User: The target is C-C motif chemokine 17-like, from Unidentata: MASLKTTLLMALILAVFYQQIEATCVTCPKECCFDVKKGLPIPRRNLDFYYKTSSECHLKAVVLVNKKGIPICANPQMSWVKKAMTVLPHKMNSS

The starting nanobody binder, numbered sequentially along its chain: EVQLQASGGGFVQPGGSLRLSCAASGYTSDFYAIGWFRQAPGKEREFVSAINLDDSGRTYYADSVKGRFTISRDNSKNTVYLQMNSLRAEDTATYYCAPGISYGYYSSELLRKYWGQGTQVTVSS

Modelled complex:
Amino acid sequence: MASLKTTLLMALILAVFYQQIEATCVTCPKECCFDVKKGLPIPRRNLDFYYKTSSECHLKAVVLVNKKGIPICANPQMSWVKKAMTVLPHKMNSS
Amino acid sequence: EVQLQASGGGFVQPGGSLRLSCAASGYTSDFYAIGWFRQAPGKEREFVSAINLDDSGRTYYADSVKGRFTISRDNSKNTVYLQMNSLRAEDTATYYCAPGISYGYYSSELLRKYWGQGTQVTVSS
Repeated sequence: MASLKTTLLMALILAVFYQQIEATCVTCPKECCFDVKKGLPIPRRNLDFYYKTSSECHLKAVVLVNKKGIPICANPQMSWVKKAMTVLPHKMNSS
Repeated sequence: EVQLQASGGGFVQPGGSLRLSCAASGYTSDFYAIGWFRQAPGKEREFVSAINLDDSGRTYYADSVKGRFTISRDNSKNTVYLQMNSLRAEDTATYYCAPGISYGYYSSELLRKYWGQGTQVTVSS
């Protein structure tokens, strides 16, 4: 007959094990921008939607997707980018 | 619609060299960068190199290829090249090029349409 202490220990070990599995994602992809668009703003009528890059990325950027489906890394601190984000649909970057 | 075509792959011995080409149909004004990615069988697609198409021409490399691979563009700005030197067996993969400067794995199905069939590079002794 297993003691209560042994049963609790096994349950704690299993709980830690399951937490470790759920917290670990060896193959989880991350999308990061290495640079952001320079030059003139993109007119909002040419943009379709936006999503944000991972918070783990060194460069804090948003991705603006234009009507042709081309992703453009942009600086969220620029006024034209902030304005675009207020009117464009925000899509979560998930598969 | 924007189209990118990678070419120039082949079979090469370790230590050898290949030059890949990425040709854009028509415009480069809508592309702010071009990147090279590769995928070995049974593995996730991984970033190799990228070049900004603005006046900076700034380049980026994955640590695994730095010093061995060189990305460049021609004067017309319609073609981007990847010069691969000192090739190793671990460089064996299908190589793809894609628009934008999103580096790392693209998980969005929206962006997959640009990658085409790719070009096979096989490095074997």

Advisor: All structures and outcomes here are computed, so "better" and "worse" never reflect measured affinity.

User: The first step is D54E/Y103F. The binder's Asp54, in CDR2, lies near the target's like-charged Asp35. Its Tyr103, in CDR3, rests on target Phe34 and pairs backbones with Cys32. Where does this variant land relative to the start?

Advisor: Above it in the predictions, so it becomes the baseline. Phe103 keeps both contacts. Glu54 forms a salt bridge with target Lys37 and hydrogen-bonds to the backbone of Lys38 and Gly39. Its extra reach plausibly turns repulsion into attraction, though neither replacement is tested alone.

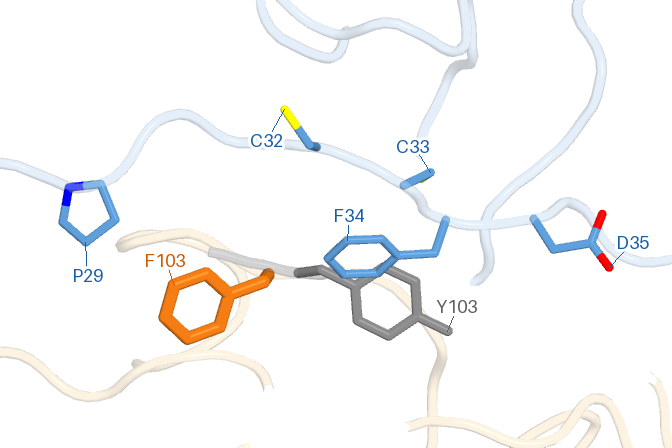
Y103F near target Cys32 and Phe34, with the old side chain gray, the new one orange and target residues blue. Here and below, any dashes link polar atoms that lie close in one sampled model; only those that persist from model to model count as bonds in the text.

User: Does binding survive E54Q/F103S/S107M intact? Besides those Glu54 and Phe103 contacts, it affects CDR3's Ser107, which hydrogen-bonds to target Glu31 and Tyr51.

Advisor: No, predicted binding weakens sharply, and the baseline stays. No reliable pose emerges, but removing a charge, an aromatic ring and a hydroxyl together probably costs several anchors.

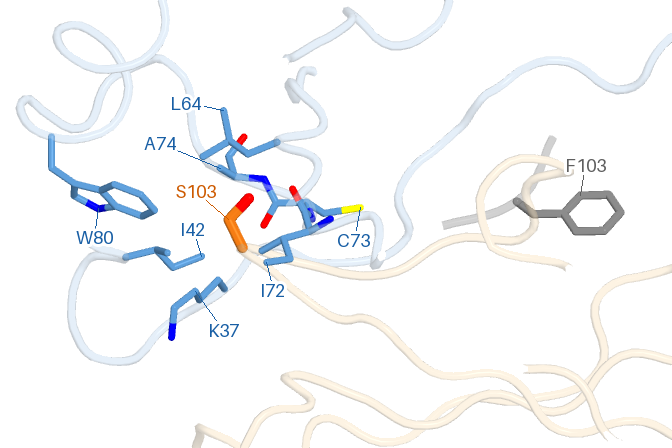
F103S laid onto the earlier pose, near target Lys37, Ile42 and Ile72.

User: In CDR3, Pro99 touches target Ile70, and Ser102 touches target Cys33. My claim is that P99F/S102W binds better than the baseline. Agree or disagree?

Advisor: Disagree; it is predicted to bind worse and is dropped. Its placement is uncertain, though two bulky rings may crowd the loop.

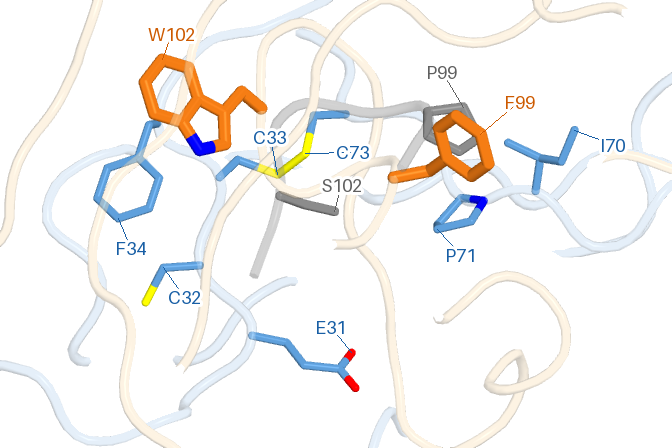
P99F/S102W near target Cys33 and Ile70.

User: CDR1's Tyr32 lies against target Lys37 and Ile72 and hydrogen-bonds to Cys73's backbone. CDR3's Ile101 pairs backbones with target Phe34 and touches Asp35 and Cys73. Does binding rise after Y32L/I101L?

Advisor: No, it falls in the model, leaving the baseline unchanged. There is no trustworthy pose to inspect. Leucine lacks tyrosine's ring and hydroxyl and branches differently from isoleucine; either could matter.

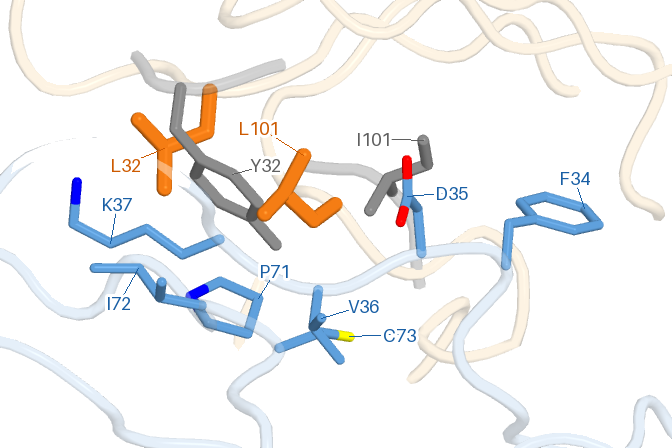
Y32L/I101L near target Phe34, Lys37 and Ile72.

User: Y32R/L111W changes that same tyrosine and CDR3's Leu111, which sits on target Pro71. Is binding diminished?

Advisor: Yes, greatly, by prediction, so it is discarded. The pose is unresolved, but arginine could repel target Lys37, and tryptophan may be too large.

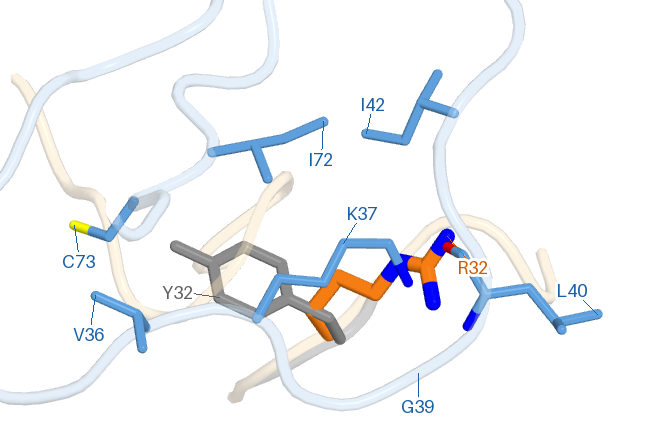
Y32R laid onto the earlier pose, near target Lys37 and Ile72.

User: The binder's Ser102 touches target Cys33, while CDR3's Tyr106 lies against target Tyr51 and Met92, its backbone bonded to Glu31. What's the binding outcome of S102L/Y106K?

Advisor: A predicted improvement, and both replacements carry forward. Leu102 contacts target Glu31, Cys33, Val63, Pro71 and Cys73, whereas Lys106 only grazes Glu31 and Met92. Filling a mostly hydrophobic patch that serine left open is the likelier explanation.

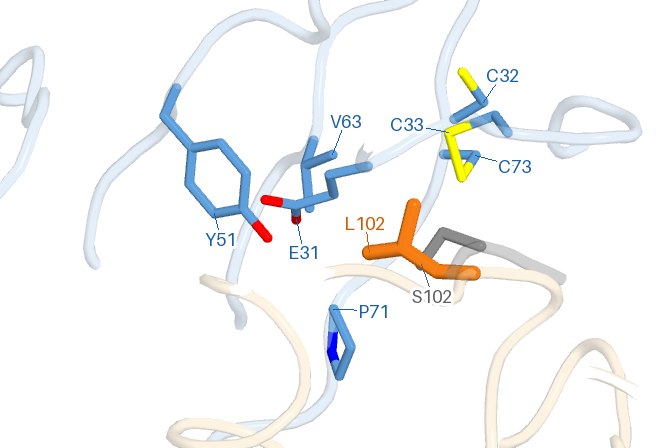
S102L among target Cys33, Val63, Pro71 and Cys73.

User: The binder's Tyr32 now rests on target Ile72, and Pro99 on target Ile70. Where does Y32R/P99T land?

Advisor: Far below the baseline in the predictions, so nothing changes. Without a dependable pose, I can only suspect the lost aromatic packing or the loss of proline's rigidity.

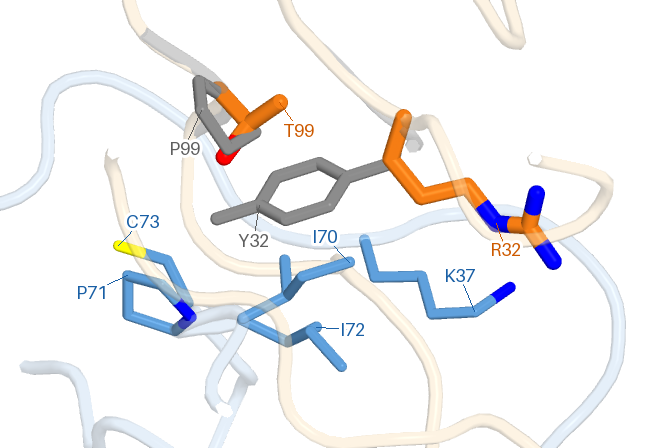
Y32R/P99T laid onto the earlier pose, near target Ile70 and Ile72.

User: Does binding survive Y32K/E54N intact? It replaces that tyrosine and the binder's Glu54, which grips target Lys37 and the backbone just beyond.

Advisor: No, modelled binding weakens severely, and the baseline holds. No clear pose forms. Adding a positive charge and removing a negative one probably suits the target's Lys37 and Lys38 poorly.

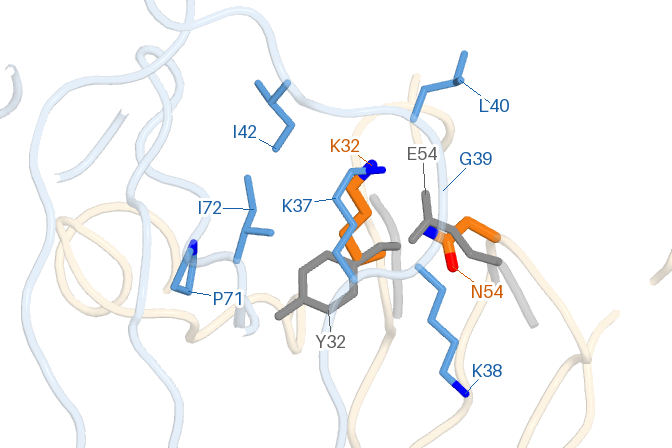
Y32K/E54N laid onto the earlier pose, near target Lys37 and Lys38.

User: The binder's Pro99 touches target Ile70, Phe103 meets target Cys32 and Phe34, and CDR3's Lys113 hydrogen-bonds to target Lys68's backbone. Suppose I claim P99V/F103Y/K113T binds better. Do you agree?

Advisor: I disagree; it is predicted to bind far worse and is set aside. Its pose is uncertain. The starting design accommodates Tyr103, so the other replacements seem likelier causes.

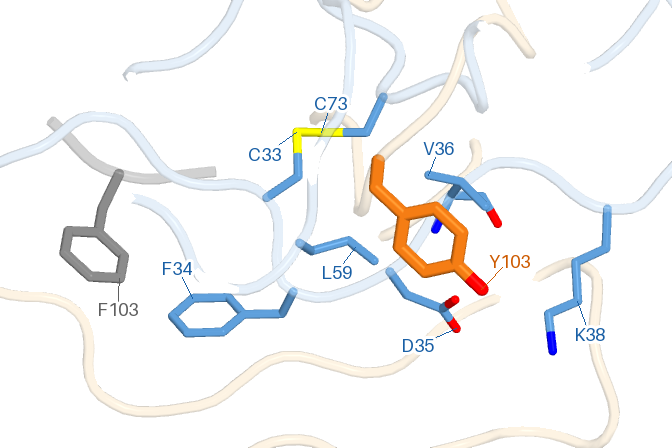
F103Y laid onto the earlier pose, near target Cys33 and Phe34.

User: CDR2's Asn52 hydrogen-bonds to target Asp35, and CDR3's Gly104 skims target Pro29, Lys30 and Glu31. Does binding rise after N52H/G104W?

Advisor: No, it stays about flat in the model, and the baseline remains. His52 trades that bond for one to target Val36's backbone and leans on Asp35 and Lys38. Trp104 makes little contact, so its bulk apparently adds little.

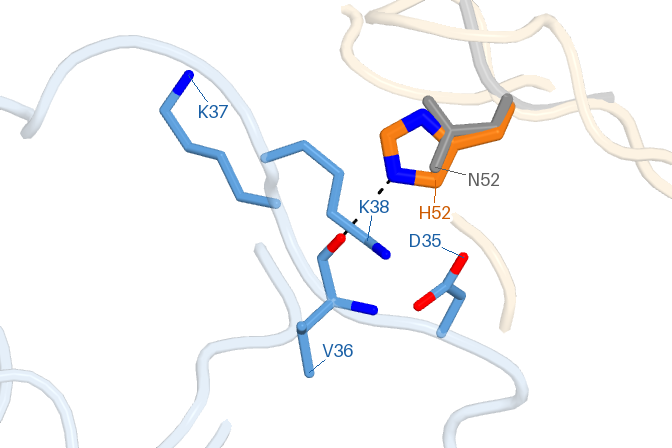
N52H near target Asp35, Val36 and Lys38.

User: CDR1's Phe31 rests on target Ile70, and CDR3's Gly100 brushes target Pro71. Is binding diminished in F31I/G100A?

Advisor: No; predicted binding is enhanced, making this the baseline. Ile31 has no consistent target contact, and Ala100 still only brushes Pro71, so their contacts don't explain the gain. Alanine might stiffen the loop, where Ile101 regains its backbone bond with target Phe34.

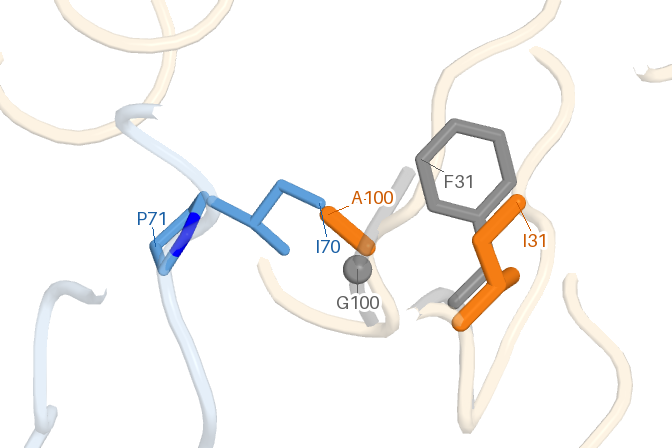
F31I/G100A near target Ile70 and Pro71.

User: What's the outcome of F103E/G104I/L110Q? In CDR3, Phe103 pairs backbones with target Cys32, Gly104 skims target Pro29 through Glu31, and Leu110 presses on target Tyr51 and Val65.

Advisor: A large predicted reduction, so it is dropped. Glu103 keeps the backbone bond and touches target Phe34, and Ile104 hardly engages. Gln110 leaves its hydrophobic partners, while binder residues 105 and 106 lose backbone bonds to target Glu31. Polar side chains may fit these greasy surfaces poorly.

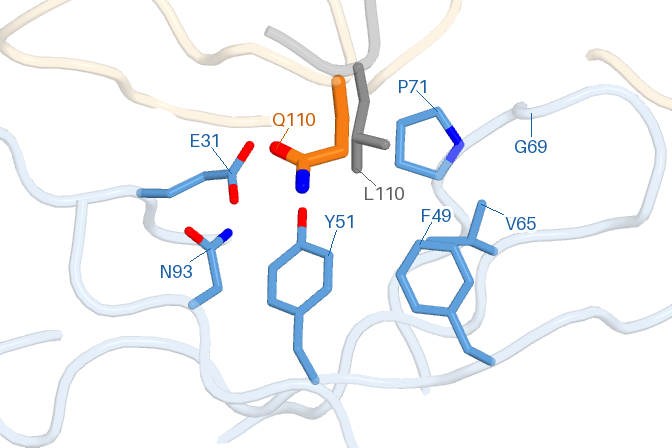
L110Q near target Tyr51, Val65 and Gly69.

User: With the binder's Pro99 on target Ile70 and Gly104 close to target Glu31, where does P99V/G104D land?

Advisor: Far below the baseline by prediction, and it is not kept. Val99 scarcely reaches Ile70, and Asp104 remains peripheral. Backbone bonds from the binder's Ile101 to target Phe34, and Tyr105 to target Glu31, disappear, suggesting a distorted CDR3.

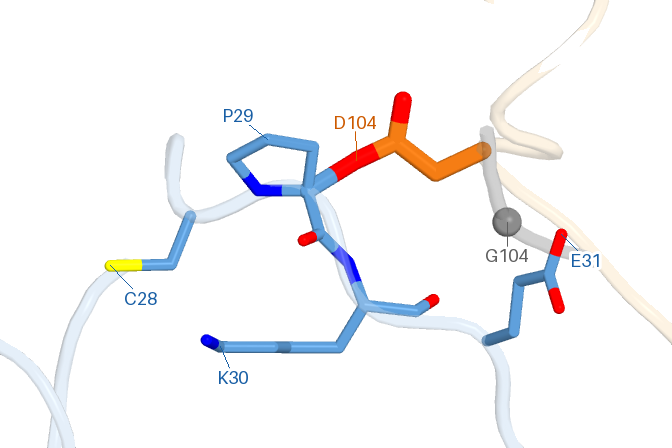
G104D near target Pro29, Lys30 and Glu31.

User: Does binding survive Y32K/I101L/F103Y intact? The binder's Tyr32 contacts target Lys37, Ile72 and Cys73, while Ile101 and Phe103 pair backbones with target Phe34 and Cys32.

Advisor: No, it is expected to weaken drastically, so the baseline stands. No pose is convincing. Every variant lacking Tyr32 so far loses ground, which implicates that position without isolating it.

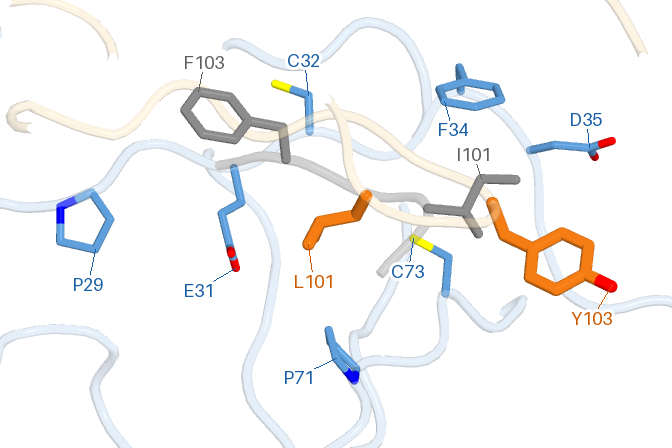
I101L/F103Y near target Cys32, Phe34 and Asp35.

User: The binder's Pro99 and Leu111 sit on target Ile70 and Pro71, respectively. I claim P99F/L111I binds better. Agree or disagree?

Advisor: Disagree; predicted binding is worse, and it is discarded. Both new residues keep those contacts, but the binder's Asp30 loses its salt bridge with target Lys68. The changed shapes may shift the neighboring loops.

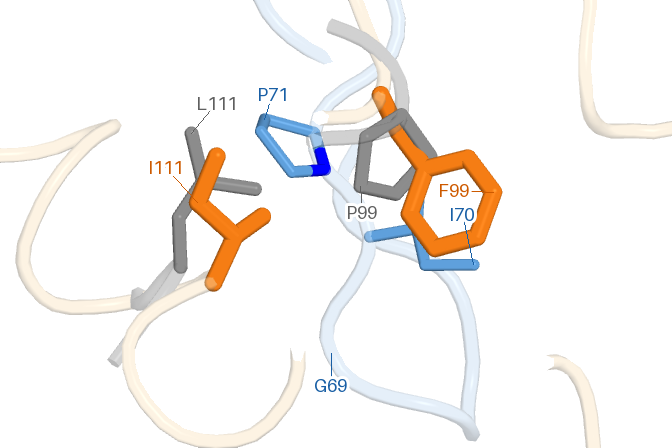
P99F/L111I near target Ile70 and Pro71.

User: Does binding rise after D55N/L102S/F103Y? CDR2's Asp55 grazes target Lys38, Leu102 covers the target patch around Val63, and Phe103 bonds to target Cys32.

Advisor: No, it falls in the model, and the baseline is retained. Asn55 makes no lasting contact, and Tyr103 keeps the backbone bond and touches target Phe34. Ser102 reaches only target Cys33, supporting the inference that leucine's packing matters.

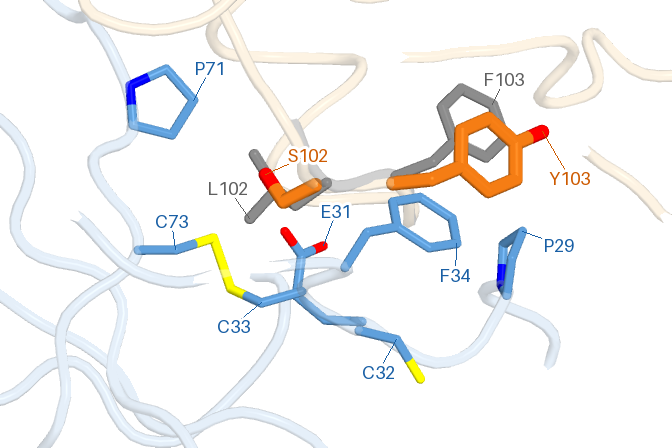
L102S/F103Y near target Cys33, Phe34 and Pro71.

User: CDR2's Ser56 and CDR3's Glu109 have no stable target contacts. Tyr114, in CDR3, rests on target Ile70 and hydrogen-bonds to Lys68's backbone. Is binding diminished in S56D/E109L/Y114F?

Advisor: No; it is predicted to be enhanced, and this becomes the baseline. Asp56 and Leu109 stay out of contact. Phe114 gives up the hydrogen bond but lies against target Gly69 and Ile70, and the binder's Lys106 gains a bond to target Met92's backbone. The ring may matter more than the hydroxyl, though credit cannot be divided.

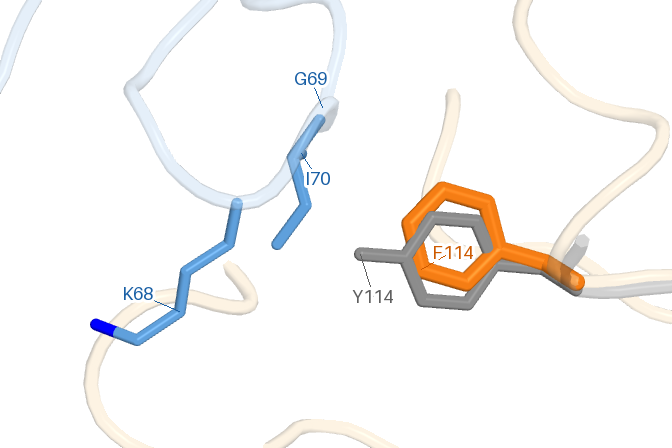
Y114F near target Lys68, Gly69 and Ile70.

User: What's the outcome of I34M/G57S? Neither CDR1's Ile34 nor CDR2's Gly57 steadily touches the target.

Advisor: No meaningful predicted shift, so the baseline stays. Both positions remain out of contact. The binder's Arg58 gains a salt bridge with target Asp35, without evident benefit.

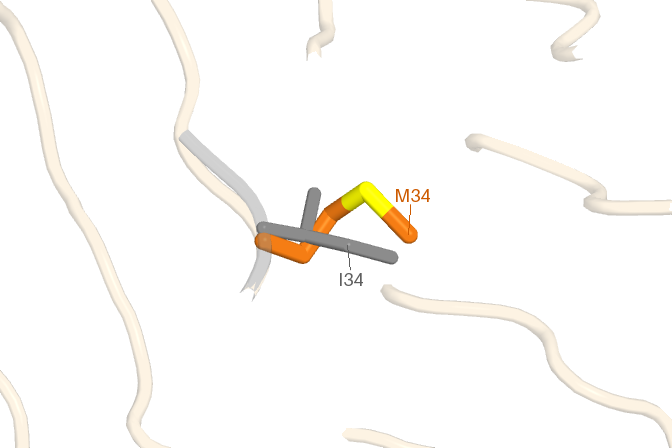
I34M, with no target residue close enough to draw.

User: And where does A33S/I34M land? Both CDR1 residues lack regular target contact.

Advisor: On par with the baseline in the predictions, and it is not adopted. Neither new residue engages the target, which probably explains the tolerance. The binder's Tyr32 loses its bond to target Cys73 but gains contact with Ile42.

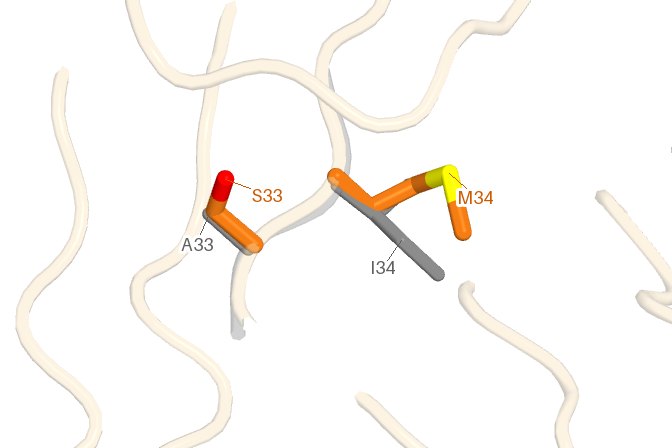
A33S/I34M, with no target residue close enough to draw.

User: Which design is best overall?

Advisor: The one carrying F31I/D54E/S56D/G100A/S102L/Y103F/Y106K/E109L/Y114F. It is predicted to bind far better than the start, with moderate confidence in its interface.

Its sequence is: EVQLQASGGGFVQPGGSLRLSCAASGYTSDIYAIGWFRQAPGKEREFVSAINLEDDGRTYYADSVKGRFTISRDNSKNTVYLQMNSLRAEDTATYYCAPAILFGYKSSLLLRKFWGQGTQVTVSS

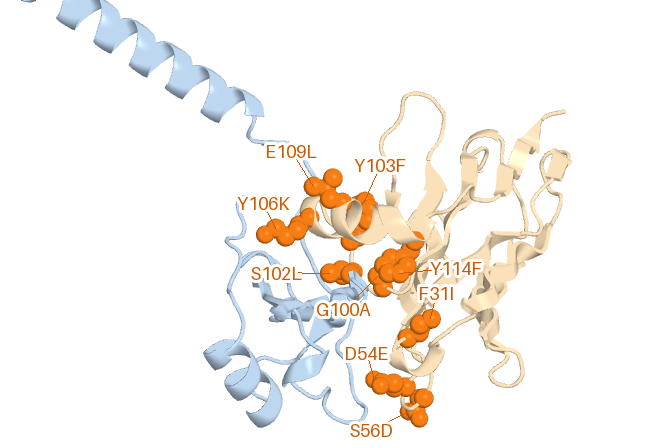
The final complex, with the target pale blue, the binder pale orange and side chains that differ from the start as orange spheres.

User: What does this target want from a binder?

Advisor: The predictions favor a CDR3 whose backbone pairs with target Glu31, Cys32 and Phe34, supported by hydrophobic side chains. Leu102 fills the patch formed by target Cys33, Val63, Pro71 and Cys73. Pro99 and Phe114 cover target Ile70, Leu111 meets target Pro71, and Leu110 meets target Tyr51.

Outside CDR3, they favor aromatic Tyr32 against target Lys37 and Ile72, and acidic Glu54 and Asp30 facing target Lys37 and Lys68. Framework Phe47 and Tyr60 rest on target Phe34.

They disfavor replacing the binder's Tyr32 or Pro99, neutralizing Glu54, shrinking Leu102, or putting polar residues at 103 and 110. Each of those appears only alongside other replacements, so these remain inferences about individual positions.